# Shaping a minibinder for a Cytobacillus metallo-endopeptidase

The target is an ImmA/IrrE family metallo-endopeptidase from Cytobacillus.

Target sequence: MNVQVIEWNYPKEVFGVYKYHKRSKYILINSNLPSKTKKFVCGHELGHSTSHPRINTMFLKSKTLYSKDKLEREANEFSLSLLLHGCNFPEYKDINHLCSEHGIPHELSYLIKKFY

Starting minibinder: SLSPEEEEKLERVAELVLKYLDLEADPERMERVIKAVEEVFSEIISPEDSREAIRRLRGILERGKEAFERGDQKAIMEAFEEYKRLLEEVRRRN

The two are predicted to dock like this:
């Protein structure tokens, strides 16, 4: 089953959408996001497409980054694992710099601390 | 001009409209979205202008629901653009 990735001019609060509709998977990304943030959001929605393919979700900046919901946290972790694949963590003395370099929202730095 | 609190309320109901159009377009959710938007509009424009704006909103949501049912993502996005234009008109009448 193919996944269509579409950029669209969403309001600033909406980072992206994953949806399954009429047997098609869609990843919709806010076109206004910085390029590195778009990559993180795409990885997050890919996490949904792989692990939760029939659950339609909207990534809201103020809510999803702090979500205690298991499915949303798993999607965030999926994207982090993709973005940080092969990363040499000892070369980064500051987690904030690591997040900035890879387009990882600062709010998710707590998920990375385990690798130090 | 609108207060920061009024702008925040407009953003929150815009999120509800977008969730309806993209994720949950059915008649029960339509009515809930209309009521939420009506509550905010009634705080910032006259009753007559609010009734007209809500009539237009219902038309937007009906067309959005039809687009959602046929899986037409472009038409769904266009319905949200119509809603954004409605918001601009509401702001001007404040």
């Amino acid at each position: 089953m193919n996944v269509q990735v579409i950029e669209w001019n969403y309001p600033k609060e909406v980072f992206g959408v994953y949806k399954y509709h009429k047997r098609s998977k869609y990843i919709l990304i806010n076109s206004n996001l910085p390029s590195k943030t778009k990559k993180f959001v795409c990885g997050h929605e890919l996490g949904h497409s792989t692990s939760h393919p029939r659950i339609n979700t909207m990534f809201l900046k103020s809510k999803t980054l702090y979500s205690k919901d298991k499915l949303e946290r798993e999607a965030n972790e999926f994207s982090l694992s993709l973005l940080l694949h092969g990363c040499n963590f000892p070369e980064y003395k500051d987690i904030n710099h690591l997040c900035s370099e890879h387009g990882i929202p600062h709010e998710l730095s707590y998920l990375i601390k385990k690798f130090y | 001009s609108l207060s920061p609190e009024e702008e925040e309320k407009l953003e929150r109901v815009a999120e509800l409209v977008l969730k309806y159009l993209d994720l949950e377009a059915d008649p029960e959710r339509m009515e809930r979205v209309i009521k939420a938007v009506e509550e905010v509009f009634s705080e910032i424009i006259s009753p007559e202008d609010s009734r007209e704006a809500i009539r237009r909103l219902r038309g937007i949501l009906e067309r959005g629901k039809e687009a959602f049912e046929r899986g037409d993502q472009k038409a769904i996005m266009e319905a949200f653009e119509e809603y954004k234009r409605l918001l601009e008109e509401v702001r001007r009448r404040n």

All structures and effects on binding described here come from computation, not from measurement.

## Around the target's Trp8 and Lys19

Trial 1 makes the replacements Q73E/E81D in the binder's helix 4, and the design ranks lower than the start. Originally, Gln73 hydrogen-bonds to target Lys19 and rests against Leu28, while binder Glu81 lies against target Trp8. Glutamate could pair with the lysine, and the shorter aspartate may fall short of the tryptophan, but the variant has no reliable placement in which to check either idea.

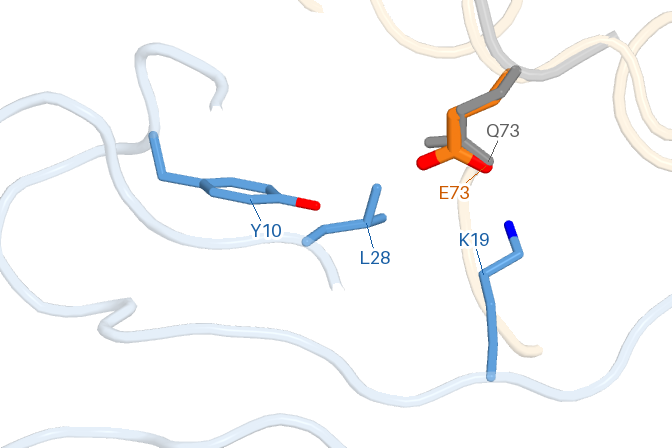
Q73E overlaid on the earlier design's pose, with the old side chain in gray, the new one in orange, and target Tyr10, Lys19 and Leu28 in blue. Each close-up shows one of several predicted models, with close polar atoms joined by dashes; only those that persist from model to model count as bonds in the text.

Trial 2, F68E/M77E, is predicted to impair binding. Binder Phe68 lies against target His21, sharing a backbone hydrogen bond with it, and binder Met77 leans on target Trp8. With glutamates in their place, the docking becomes uncertain. Charged groups are plausibly poor substitutes for hydrophobic ones against these rings.

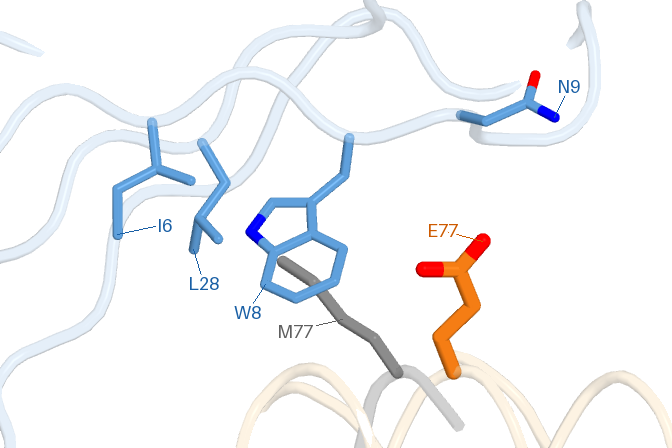
M77E beside target Ile6, Trp8, Asn9 and Leu28.

## Helix 1 and the target's loops

Trial 3 introduces L23F/L87F and underperforms in silico. Binder Leu23 nestles against target Asn56 and Thr57, whereas binder Leu87 has no consistent partner on the target. A phenyl ring may be too bulky at position 23, though the variant's placement is unclear and the other replacement could also matter.

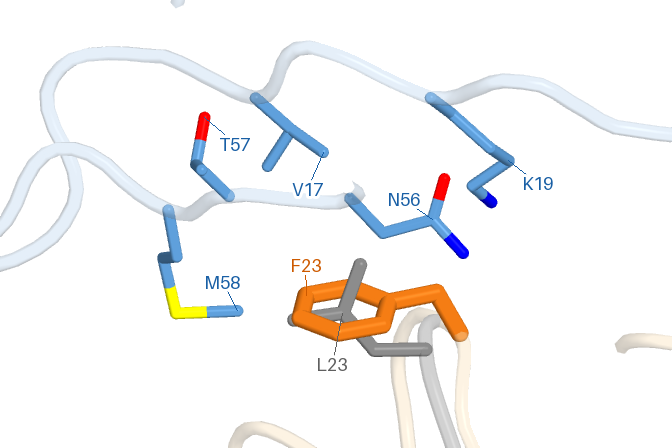
L23F among target Val17, Lys19, Asn56, Thr57 and Met58.

In trial 4, K19F/D22Y gives a poorer predicted binder. The binder's own Lys19 lies along target Met58, near the like charge of target Lys63. Binder Asp22 forms a salt bridge and a backbone hydrogen bond with target Lys19, and hydrogen-bonds to Tyr10. The aromatic pair yields no dependable complex, so any relief from repulsion may be outweighed by added bulk and the missing salt bridge.

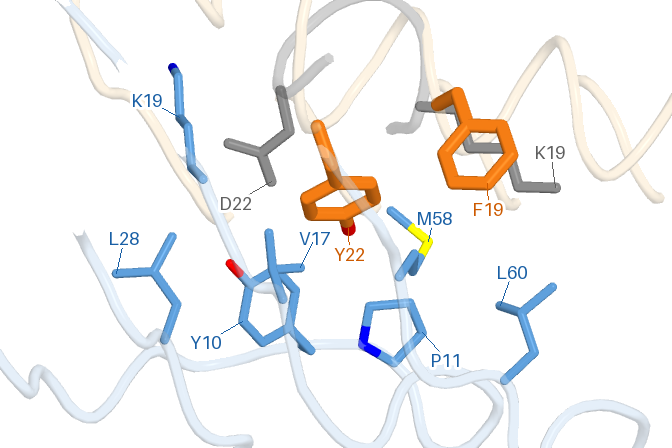
K19F/D22Y with target residues including Tyr10, Lys19, Leu28 and Met58.

Trial 5, E11H/K84R, ranks lower. Binder Glu11 makes no lasting contact, and Lys84 in helix 4 only grazes the target's loop residue Asn9. These sparse contacts do not explain why the variant lacks a well-defined position.

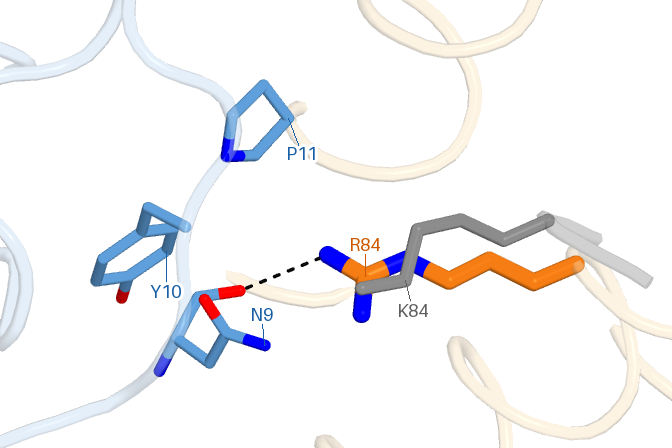
K84R near target Asn9, Tyr10 and Pro11.

With R70D/M77D in trial 6, the modelled interface deteriorates. Binder Arg70 merely brushes target Lys22, while Met77 supplies a nonpolar surface to target Trp8. No trustworthy arrangement emerges for the variant. A short, charged aspartate probably covers the tryptophan poorly, but its effect is not isolated.

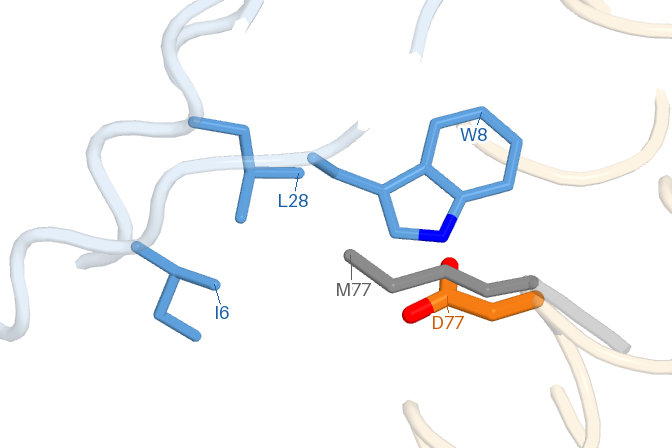
M77D overlaid on the earlier pose, beside target Ile6, Trp8 and Leu28.

Trial 7 combines E15D/F68S and is predicted to weaken binding. Binder Glu15 sits against target Glu13, acid beside acid, and aspartate keeps that charge. Serine meanwhile removes the ring that meets target His21. The new contacts cannot be read reliably, but the pair may sacrifice packing without curing the repulsion.

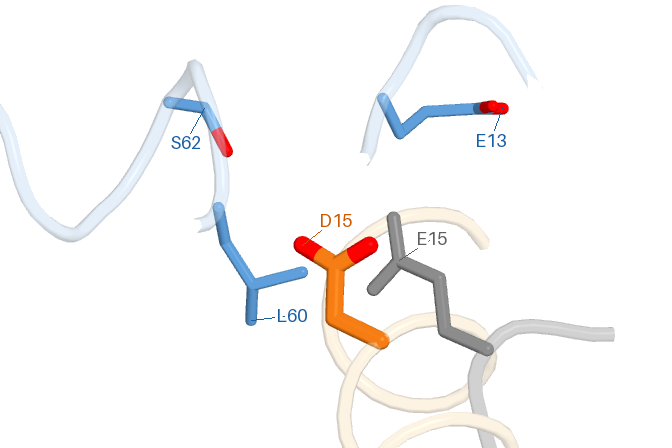
E15D near target Glu13, Leu60 and Ser62.

Trial 8, E15A/D22Q, outperforms the start in silico and becomes the best design so far. Ala15 removes the negative charge beside target Glu13 and lightly touches target Pro11, Val14 and Met58. Gln22 gives up the salt bridge and the bond to target Tyr10, but keeps the backbone bond to target Lys19, adds a further hydrogen bond to it and reaches Leu28.

Nearby, binder Glu11 now lies against target Lys12 and hydrogen-bonds to its backbone, and binder Ala14 meets target Pro11. The binder's Lys19 is also no longer close to target Lys63. Helix 1 appears to seat better, although neither replacement can take the credit alone.

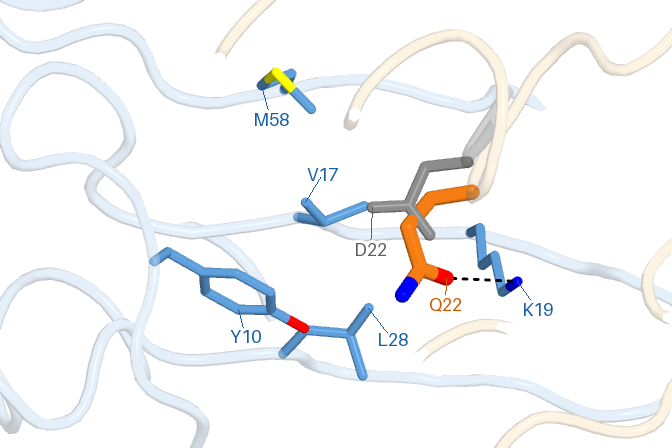
D22Q among target Tyr10, Val17, Lys19, Leu28 and Met58.

## Across the target's strands and the Tyr10 loop

Trial 9 adds Q73E/M77D to this design and ranks far lower. Before the change, Gln73 hydrogen-bonds to target Lys19 and rests on Tyr26, while Met77 covers target Ile6 and Trp8. Afterward, the binder cannot be placed with confidence. Stripping water from two neighboring acids on this largely nonpolar surface may be too costly.

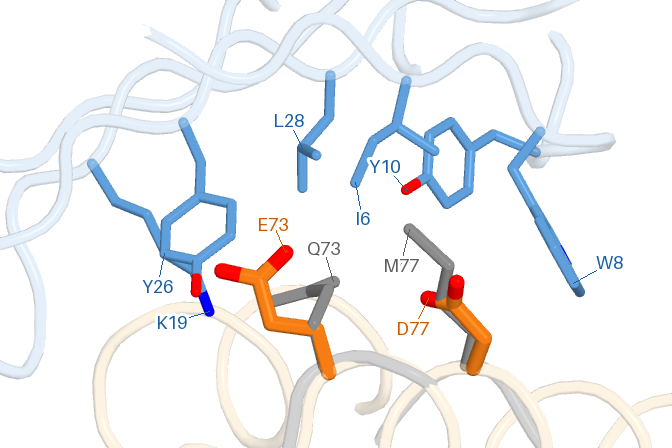
Q73E/M77D overlaid on the earlier pose, with target residues including Ile6, Trp8, Lys19 and Tyr26.

In trial 10, L23I/I76K makes a much poorer predicted binder. In the best design so far, Leu23 fits among target Val17, Lys19, Asn56 and Thr57, and binder Ile76 just reaches target Lys19. Isoleucine branches closer to the backbone than leucine and may fit badly, while the new lysine could repel the target's. The variant's docking is too uncertain to tell.

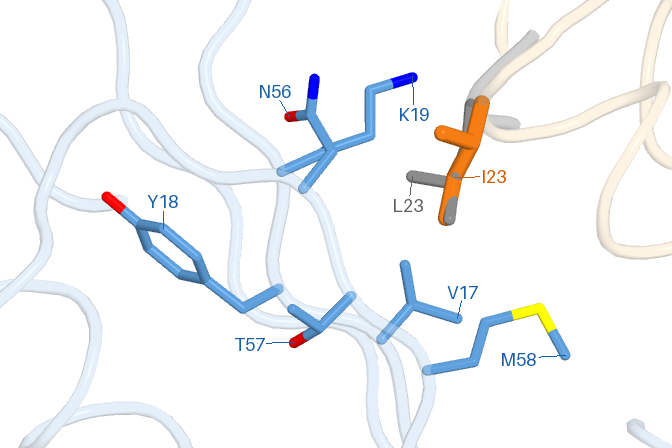
L23I with target residues including Val17, Lys19, Asn56 and Thr57.

Trial 11, E11M/E69D, underperforms in silico. Met11 lies against target Lys12 and Glu13 but loses glutamate's hydrogen bond to the Lys12 backbone. Asp69 retains the backbone bond that Glu69 makes with target Lys22. The visible loss is thus at position 11, suggesting that extra packing does not repay the missing polar contact.

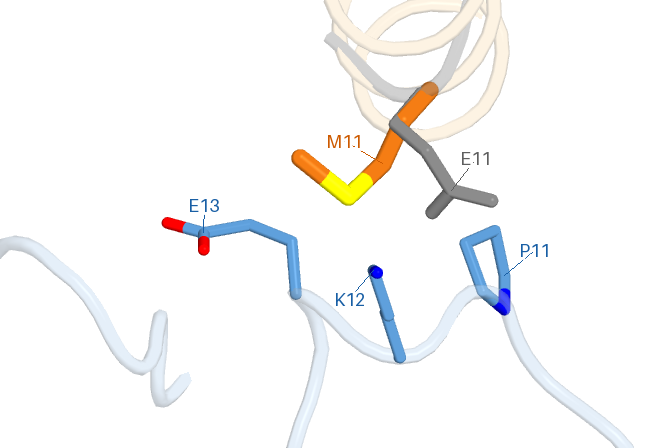
E11M beside target Pro11, Lys12 and Glu13.

Trial 12 brings A15Q/L23Q, which is predicted to impair binding severely. Glutamine needs more room than Ala15 near target Pro11, Val14 and Met58. At position 23, it puts a polar amide where leucine meets target Val17 and its neighbors. Either change could explain why no convincing complex appears.

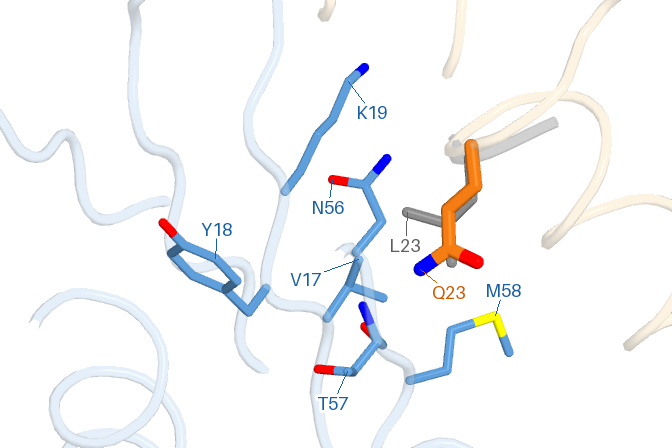
L23Q with target residues including Val17, Lys19, Asn56 and Thr57.

With L18H/M77D in trial 13, the modelled interface deteriorates. Leu18 sits among target Tyr10, Val14 and Met58, whereas His18 keeps Tyr10 and trades the others for Pro11. Asp77 still meets target Trp8 but no longer Ile6, which binder Gln73 now touches. Binder Leu23 also exchanges target Val17 for Met58. The likely cost is poorer hydrophobic coverage, and E15A/D22Q remains the best design so far.

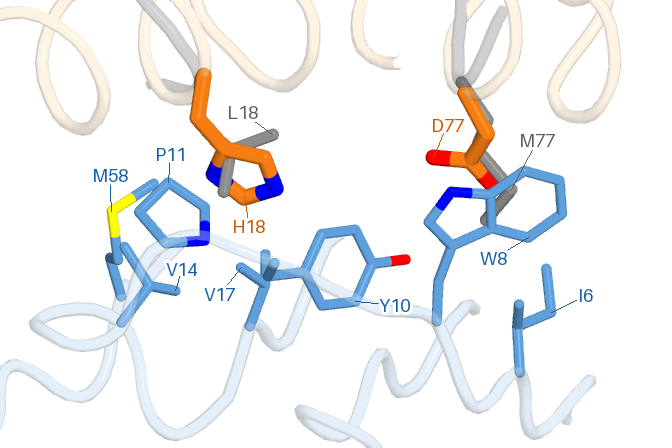
L18H/M77D with target residues including Trp8, Tyr10, Val14 and Met58.

## Helices 3 and 4, facing the target's Tyr10, Lys19 and Lys22

Trial 14, S50A/Q73E, is predicted to improve binding, and both replacements are carried forward. Position 50 has no steady target contact as serine or alanine. Glu73 turns the hydrogen bond with target Lys19 into a salt bridge and stays against Tyr26. Binder Gln22 and Met77 both gain contact with target Tyr10 while releasing Leu28 and Ile6, respectively, and binder Glu81 loses a hydrogen bond to target Trp8.

The charge pairing may help, though alanine could also stabilize helix 3. Q73E appears in the lower-ranked trials 1 and 9 too, a reminder that a paired result does not judge each replacement separately.

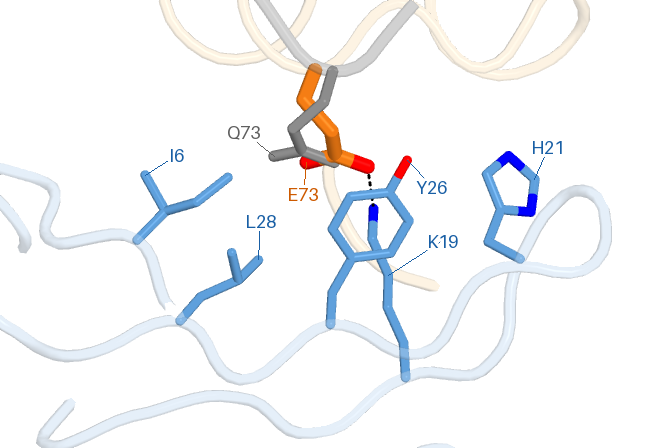
Q73E among target Ile6, Lys19, His21, Tyr26 and Leu28.

Trial 15, A15K/E69Y, ranks far lower. Ala15 now skims target Glu13, Val14, Met58 and Leu60, and Glu69 has its backbone bond with target Lys22. Lysine might be expected to pair with Glu13, yet the variant finds no clear docking position. Crowding at position 15, or the loss of an acid near Lys22, could be responsible.

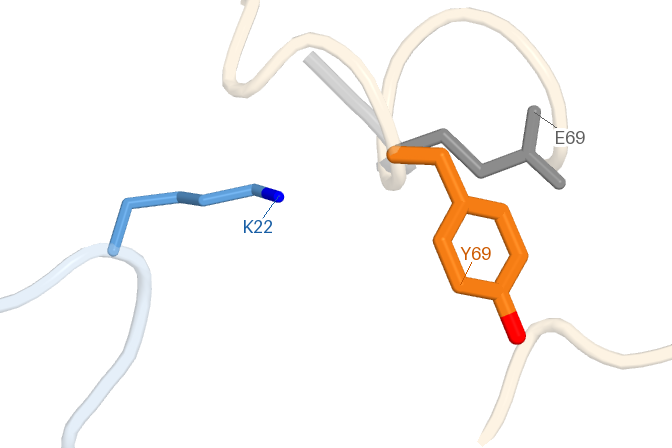
E69Y overlaid on the earlier pose, beside target Lys22.

Trial 16, E73Q/M77H, outperforms the best design so far in silico and is kept. The restored Gln73 hydrogen-bonds to target Lys19 in place of the salt bridge and still rests on Tyr26. His77 preserves methionine's packing against target Trp8 and Tyr10 and adds a hydrogen bond to Tyr10.

Around them, binder Phe80 gains contact with target Tyr10, and Glu81 regains its bond to Trp8. Binder Gln22 trades its Tyr10 bond for contact with target Leu28, and binder Leu23 leaves target Thr57. Histidine plausibly suits this aromatic patch because it offers both a flat ring and a hydrogen-bonding nitrogen, though the reversion at position 73 may contribute.

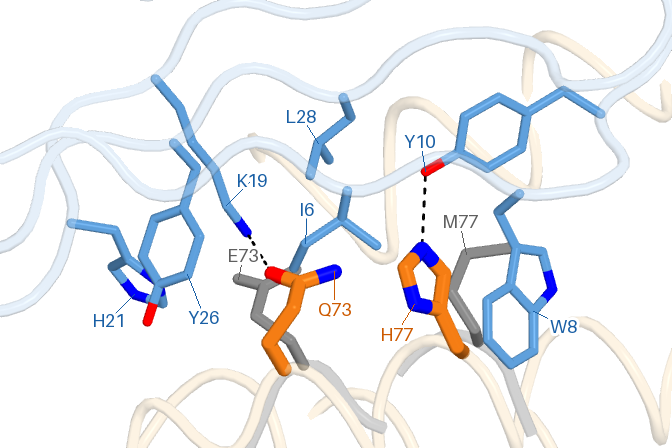
E73Q/M77H with target residues including Trp8, Tyr10, Lys19 and Tyr26.

## The whole interface

The best design overall comes from trial 16. It carries E15A/D22Q/S50A/M77H and ranks far higher than the start, with a confidently predicted interface.

Final sequence: SLSPEEEEKLERVAALVLKYLQLEADPERMERVIKAVEEVFSEIISPEDAREAIRRLRGILERGKEAFERGDQKAIHEAFEEYKRLLEEVRRRN

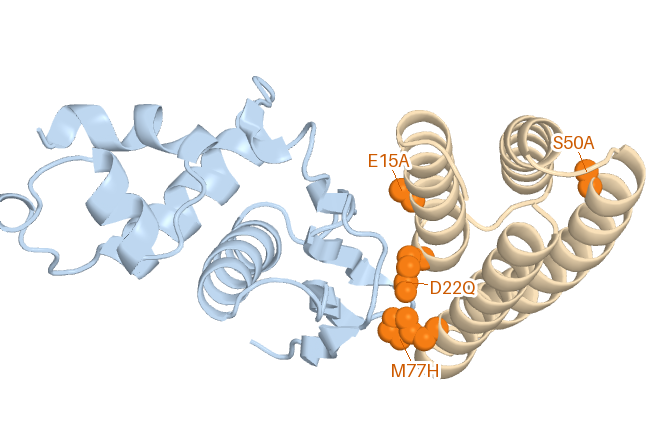
The final complex, with the target in pale blue, the binder in pale orange and side chains that differ from the start as orange spheres.

On the binder's helix 1, the predictions favor leucine at position 18 against target Tyr10, Val14 and Met58, and at position 23 against target Lys19 and Asn56. They also favor a small, neutral alanine at 15, a hydrogen-bond acceptor at 11 for the target's Lys12 backbone, and glutamine at 22 for target Lys19.

On helices 3 and 4, the higher-ranked designs keep Phe68 against target His21 and offer target Lys19 either glutamine or glutamate at position 73. Target Trp8 and Tyr10 are met by histidine or methionine at 77, supported by binder Phe80 and Glu81.

Since every trial pairs two replacements, advice on single positions remains an inference. Within that limit, the predictions argue against acids at position 77, larger or charged residues at 15, small or charged substitutes for Phe68, and disturbing the leucines at 18 and 23.